The target is an opioid growth factor receptor-related protein from Halomonas, possibly one domain of it: AFANDESLRMNHRHSLDVMLAFFGLMREEHHVQALPTLNMREHIWLKRGGHNHLRISRIIRSLHLCHQPALATAFQQAVIEIGTQQGVVSEQSVGYWRAVRLTAWHEARQ

The starting binder is a nanobody, numbered sequentially along its chain: QVQLQESGGGLVQPGGSLRLSCIASGRTLGDYAVGWFRQVPGKERTFVSGISWSGDSTYYVNSVKGRFTISRDRAKNTVYLQMNSLKPEDTAVYYCAALDSSFRNLYWGQGTQVTVSS

In silico complex, binder last:
């Protein structure tokens, strides 16, 4: 059980790394930062909205549900900061990303 | 629920080429992001290349850029990894992995061995 739990968390971190790469981001431990190649043309999540903004909410929720709140917080903070500073993400999307922790926690208890 | 099967591995000399295939069954690869990972004995799997849900975005680690090409054939429910200019350090078991839209599940194939040796 203990080894399986760590294996599941490692698998989940692999999932995050795949998504970060597609977003032009990278992870070192519990820190998420932009790659030097980040740009709005290739990394369309930097635009006002779209399907990637929903995927970002799902990633944050997933990290909380899998008991990785430090990564969830780091990813959430990074997409808000980078998305508003290097992109044009909407206030609505930022609002949804900020709120996901409470929703994910509620769903996990059910 | 999605089941993945890799194929196309084998023994090849340095400078050679191989094309890996990842065929999905049980579910279509519609809204899955698909990646290739590789693993050498005693080490954890490392991400090599990926293709986004739409197919619009691809990713390659620096060590394989320009040599490897990932592509998707939606009609055949298959993702390919074309590996050119192979080097001994590319020797590994290659796994494809599919990431569903919930982000909660990363599904793995069984792996295919690639050996680059003179």
């Amino acid at each position: 059980a203990f080894a399986n739990d760590e294996s599941l968390r490692m698998n989940h971190r692999h999932s995050l790394d795949v998504m970060l790469a597609f977003f032009g981001l990278m992870r070192e431990e519990h820190h998420v930062q932009a790659l030097p190649t980040l740009n709005m043309r290739e990394h369309i999540w930097l635009k006002r909205g779209g399907h990637n903004h929903l995927r970002i909410s799902r990633i944050i929720r997933s990290l909380h549900l899998c008991h990785q709140p430090a990564l969830a917080t780091a990813f959430q903070q990074a997409v808000i900061e980078i998305g508003t500073q290097q992109g044009v993400v909407s206030e609505q999307s930022v609002g949804y990303w900020r709120a996901v922790r409470l929703t994910a926690w509620h769903e996990a208890r059910q | 629920q999605v089941q993945l099967q890799e194929s196309g591995g084998g023994l090849v000399q340095p400078g050679g080429s191989l094309r890996l295939s990842c065929i999905a069954s049980g579910r279509t690869l519609g809204d899955y992001a698909v990646g290739w990972f590789r693993q050498v004995p005693g080490k954890e799997r490392t991400f090599v290349s990926g293709i986004s849900w739409s197919g619009d975005s691809t990713y390659y680690v620096n060590s394989v850029k320009g040599r490897f090409t990932i592509s998707r054939d939606r009609a055949k429910n298959t993702v390919y990894l074309q590996m050119n200019s192979l080097k001994p350090e590319d020797t590994a078991v290659y796994y494809c992995a599919a990431l569903d839209s919930s982000f909660r599940n990363l599904y793995w194939g069984q792996g295919t061995q690639v050996t680059v040796s003179s």

All structures and outcomes here are computed rather than measured, so read every effect on binding as a prediction.

What does F103→H + L106→S do in the binder's CDR3 loop?

The pair is predicted to be severely damaging. In the starting design, F103 rests on target M19 and L106 lies against target N11, H14 and S15, whereas the mutant has no reliable placement. Making both side chains more polar probably costs hydrophobic packing, though their shares cannot be separated. The starting sequence remains the working design.

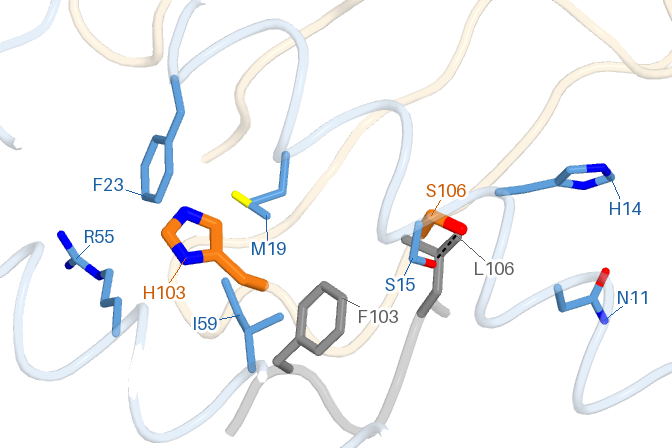
F103→H + L106→S near target H14, S15 and M19, with old side chains in gray, new ones in orange and target residues in blue. Here and below, any dashes link polar atoms that lie close in one sampled model; some don't hold up in repeat predictions, and the text doesn't count them.

How does the binder take L106→I alone?

This replacement is predicted to be damaging. Leucine touches target N11, H14 and S15, but with isoleucine the binding arrangement becomes uncertain. The two are equally large and similarly hydrophobic, which suggests that shape matters: isoleucine branches closer to the backbone.

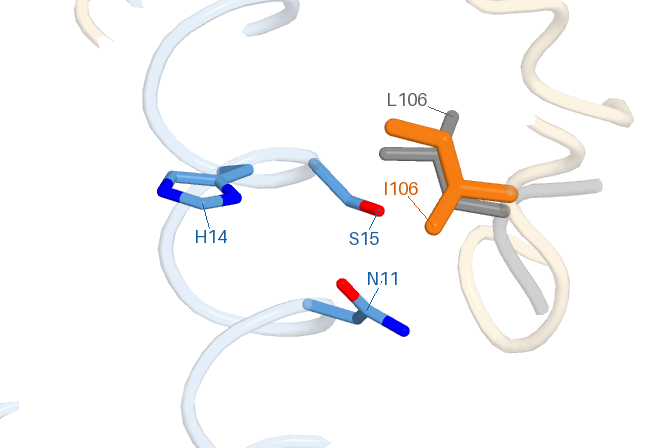
L106→I beside target N11, H14 and S15.

What about L106→N at the same CDR3 position?

Heavy damage is predicted, and leucine stays. The mutant cannot be placed dependably on the target. Asparagine branches where leucine does but ends in a polar amide, which may be costly to bury against target H14 and S15 without well-placed hydrogen bonds.

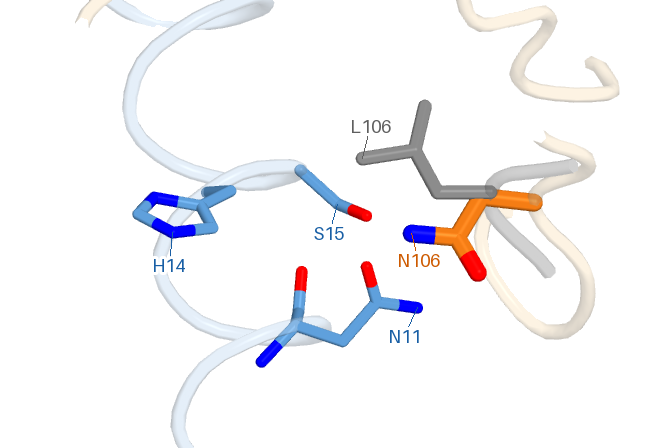
L106→N laid onto the earlier pose, beside target N11, H14 and S15.

How does R104→L + L106→F fare in CDR3?

It is predicted to be damaging and is dropped. Binder R104 only grazes target S62, while L106 sits against target N11, H14 and S15. The new contacts are unclear. A phenyl ring may be too bulky for leucine's place, but losing the arginine's charge could also contribute.

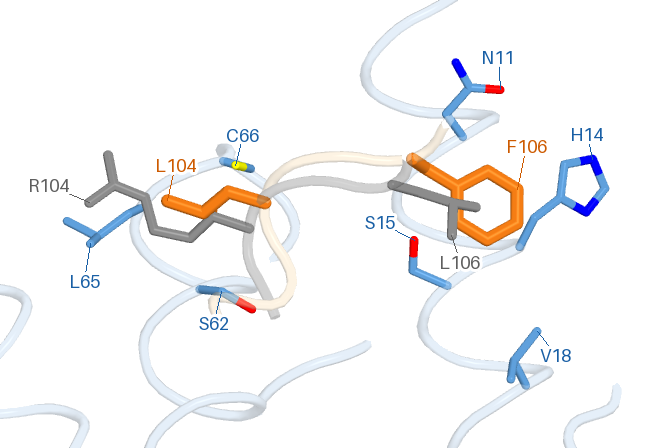
R104→L + L106→F, with target residues including H14, S15, S62 and C66.

Does S101→A, also in CDR3, make a difference?

The replacement is predicted to be tolerated, with essentially no change. Neither serine nor alanine keeps a lasting contact with the target, so the hydroxyl seems dispensable in this pose. The working design retains serine.

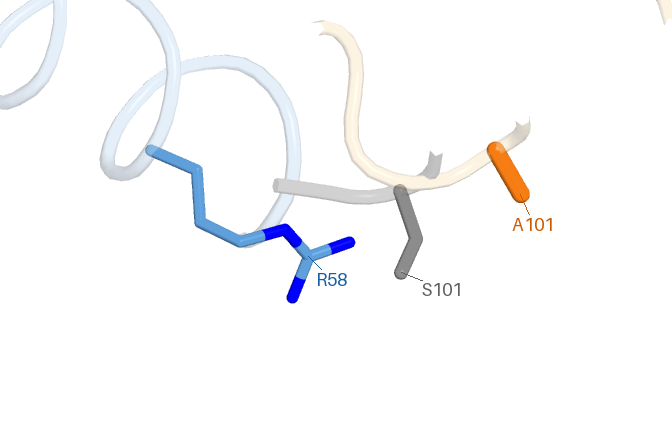
S101→A near target R58.

What happens with L99→F, at the start of CDR3?

This mutant is predicted to be highly damaging. Binder L99 nestles against S15, V18 and M19 on a target helix, and with phenylalanine no convincing complex emerges. The larger, rigid ring probably fits that surface poorly, so leucine is kept.

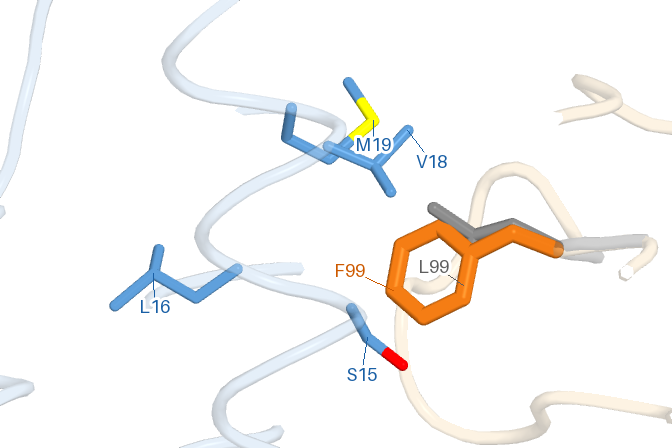
L99→F laid onto the earlier pose, among target S15, L16, V18 and M19.

And W53→E, in the binder's CDR2 loop?

Glutamate here is predicted to be damaging, and tryptophan stays. W53 lies against target M19, while the mutant's position is unresolved. A charged carboxylate is likely a poor substitute for a broad aromatic face beside methionine.

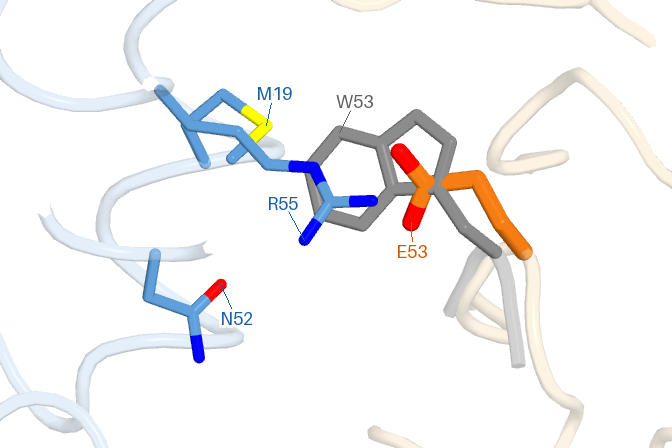
W53→E laid onto the earlier pose, near target M19, N52 and R55.

What comes of I51→M + Y59→F in CDR2?

The pair is predicted to be strongly advantageous and becomes the working design. Binder position 51 only brushes target F22 before and after. Y59 touched target A21, and F59 reaches both A21 and F22. Elsewhere, binder Y32 gains target M19 and R55, binder R104 gains target H12, and binder S52 eases off F22. A ring without a hydroxyl may suit the nonpolar patch, but neither replacement can be credited alone.

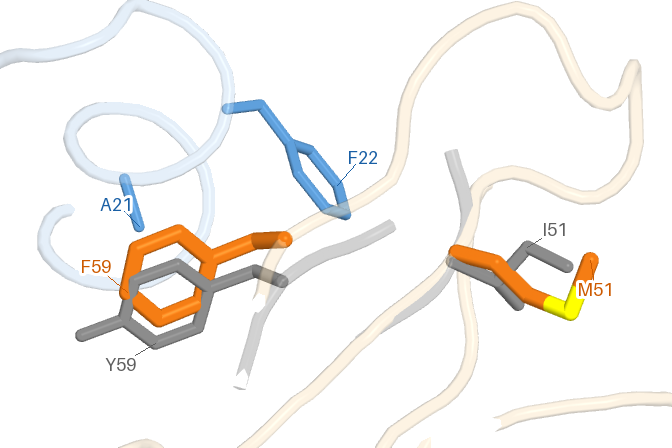
I51→M + Y59→F beside target A21 and F22.

How does this design respond to S57→L in CDR2 + L106→V in CDR3?

The combination is predicted to be very damaging and is discarded. In the working design, S57 touches target F22, and L106 packs against target H14, S15 and V18 while making backbone hydrogen bonds to N11 and S15. The mutant yields no trustworthy pose. Valine may be too short, leucine may crowd F22, or both.

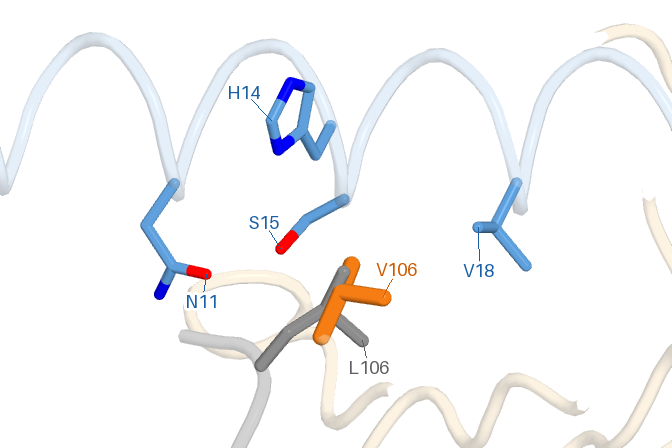
L106→V beside target N11, H14, S15 and V18.

What is the effect of G50→L + D56→M in CDR2?

Severe damage is predicted, so neither is kept. Binder G50 skims target F22, D56 has no stable partner, and the mutant cannot be positioned with confidence. Glycine may leave room that leucine would obstruct, although the loss of aspartate cannot be ruled out as a cause.

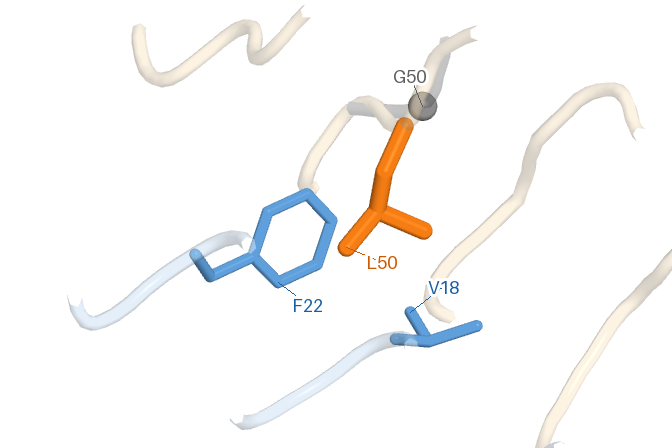
G50→L laid onto the earlier pose, near target V18 and F22.

How does S102→R play out in CDR3?

It is predicted to be strongly damaging and is set aside. Serine lightly touches target S62, and arginine finds no steady partner. Binder F103 gains target H12, S15 and L16 but leaves R55, while binder Y32 loses M19 and R55. A long, positive side chain may unsettle the loop near the target's own arginines.

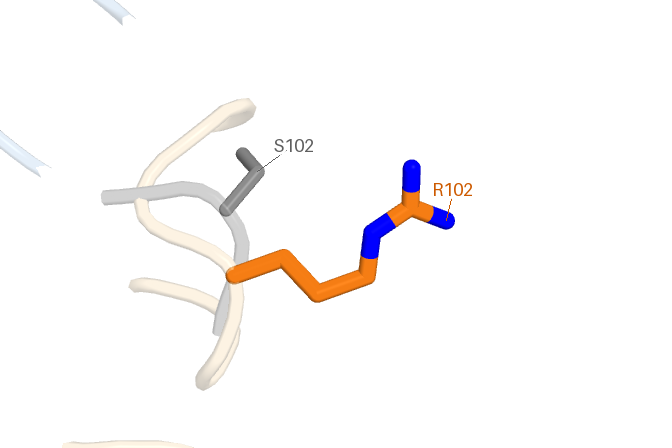
S102→R, with no target residue close enough to be drawn.

What follows from G50→P in CDR2 + S102→T in CDR3?

Together they are predicted to be highly damaging, leaving the working design as it is. The original residues make only glancing contact, G50 with target F22 and S102 with target S62, and the mutant's pose is uncertain. Those contacts explain little, though proline could strain a backbone that accommodates glycine.

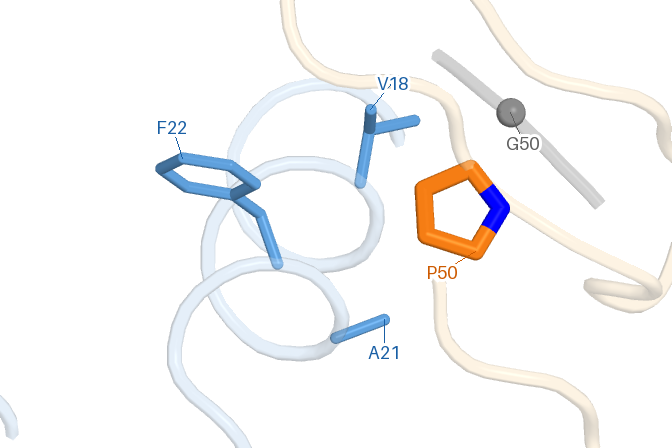
G50→P near target V18, A21 and F22.

What if CDR3 carries L99→V?

Valine is predicted to be severely damaging. Leucine spans target S15, V18 and M19, and the shorter side chain leaves no dependable model of the complex. Since phenylalanine also fares badly, the site seems to need leucine's reach and shape as well as its hydrophobicity.

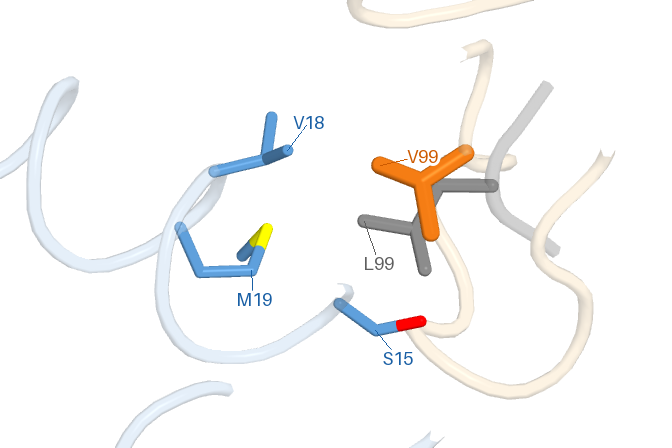
L99→V beside target S15, V18 and M19.

Where does F59→Y in CDR2 + L106→I in CDR3 lead?

This pair is predicted to be damaging and is not adopted. Tyrosine keeps phenylalanine's contacts with target A21 and F22. Isoleucine touches target N11 and H14, but lacks leucine's packing on S15 and V18 and its backbone hydrogen bonds. That points toward position 106, in line with L106→I alone, without excluding a cost from tyrosine.

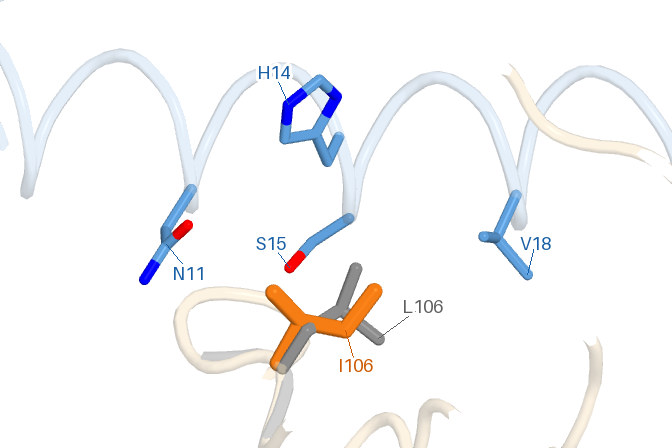
L106→I with target N11, H14, S15 and V18.

How about S101→W + F103→W in CDR3?

The prediction is heavy damage, and both are dropped. S101 grazed target R58, whereas W101 lies on R55 and makes a backbone hydrogen bond to it. F103 touched target M19, R55, R58 and I59, and W103 trades the arginines for H12, S15 and S62. The binder shifts, gaining contacts through S52 and F59 while losing those of Y32 and R104. The large rings may force a less favorable pose despite the new contacts.

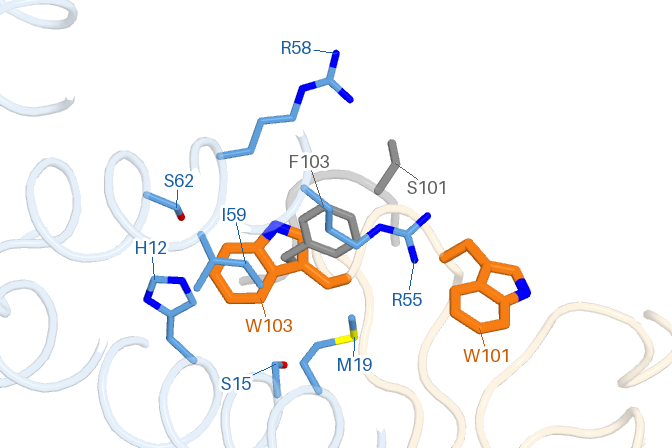
S101→W + F103→W among target H12, S15, M19, R55, R58, I59 and S62.

What does S52→N bring to CDR2?

It is predicted to be very damaging, so serine stays. Asparagine presses on target F22, which serine only brushes, but binder Y32 loses target M19 and R55, and binder R104 loses H12. A polar amide against the aromatic ring may offer too little in return.

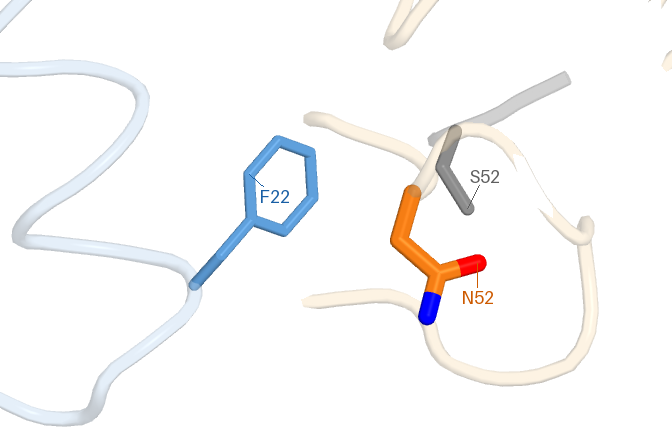
S52→N beside target F22.

And S52→F at that same position?

Phenylalanine is predicted to be advantageous, and this mutant becomes the working design. Its ring reaches target M19, F22 and R55. As the pose shifts, binder D31 forms salt bridges with target R55 and R58, and binder S54 hydrogen-bonds to R55. Binder Y32 gives up M19 and R55, and framework F37 leaves target H14. Unlike asparagine, an aromatic ring can pair well with both nonpolar side chains and the flat face of arginine, which, with the new polar contacts, plausibly outweighs the losses.

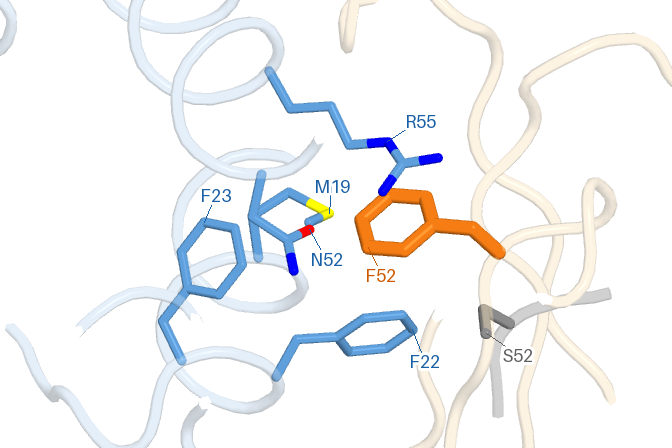
S52→F among target M19, F22, F23, N52 and R55.

What does D31→L do in the binder's CDR1 loop?

It is predicted to be severely damaging, and aspartate is retained. The salt bridges to target R55 and R58 vanish, and leucine finds no lasting contact. Binder S54 and D56 also lose a hydrogen bond and a salt bridge to R55, and binder S101 loses its backbone hydrogen bond to R58. Binder Y32 returns to M19 and R55, apparently without compensating. The negative charge seems to anchor a wider polar network.

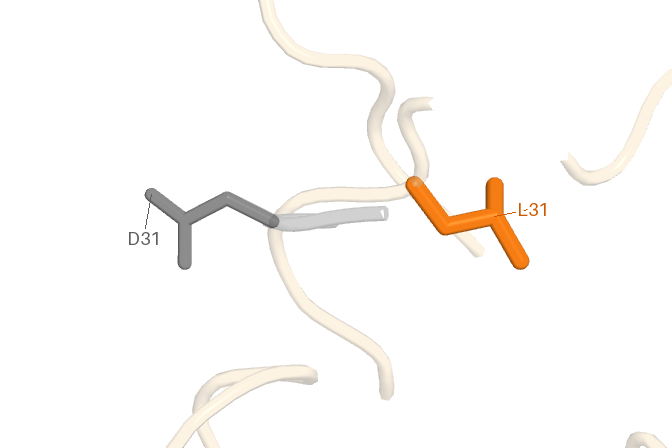
D31→L, with the old binder laid onto the new pose and no target residue close enough to be drawn.

Which design comes out best overall?

The nanobody carrying I51→M + S52→F + Y59→F is predicted to be far better than the start, with a confidently modeled interface: QVQLQESGGGLVQPGGSLRLSCIASGRTLGDYAVGWFRQVPGKERTFVSGMFWSGDSTFYVNSVKGRFTISRDRAKNTVYLQMNSLKPEDTAVYYCAALDSSFRNLYWGQGTQVTVSS

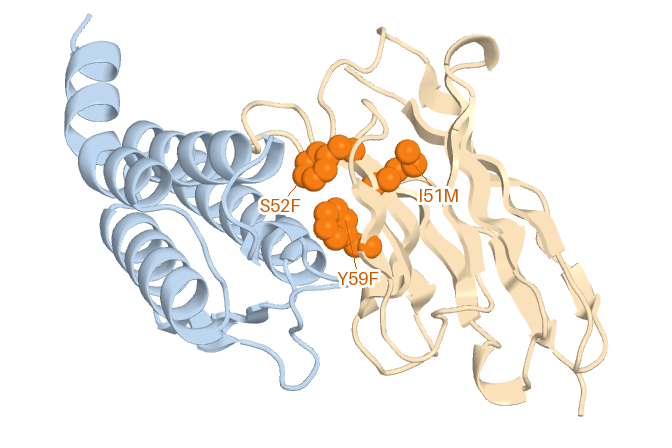
The whole final complex, with the target in pale blue, the binder in pale orange and side chains that differ from the start as orange spheres.

What does this target want from a binder?

The predictions favor hydrophobic cover for the helical stretch from target H14 to F22. Binder L99 meets S15 and M19, and L106 meets H14 and V18, with leucine preferred over every alternative tried at either position. Binder A33, F37, F47 and F59 complete the cover around target V18, A21 and F22. Phenylalanines at binder positions 52 and 103 bridge target M19 and R55.

Around target R55 and R58, the predictions favor acidic and hydrogen-bonding partners, notably binder D31, supported by S54, D56 and the backbone of S101. They disfavor removing the charge at 31, reshaping either leucine, or placing an amide at 52 or 106, glutamate at 53 or arginine at 102. Replacing G50 or crowding CDR3 with tryptophans also looks unfavorable, though that evidence comes only from paired replacements.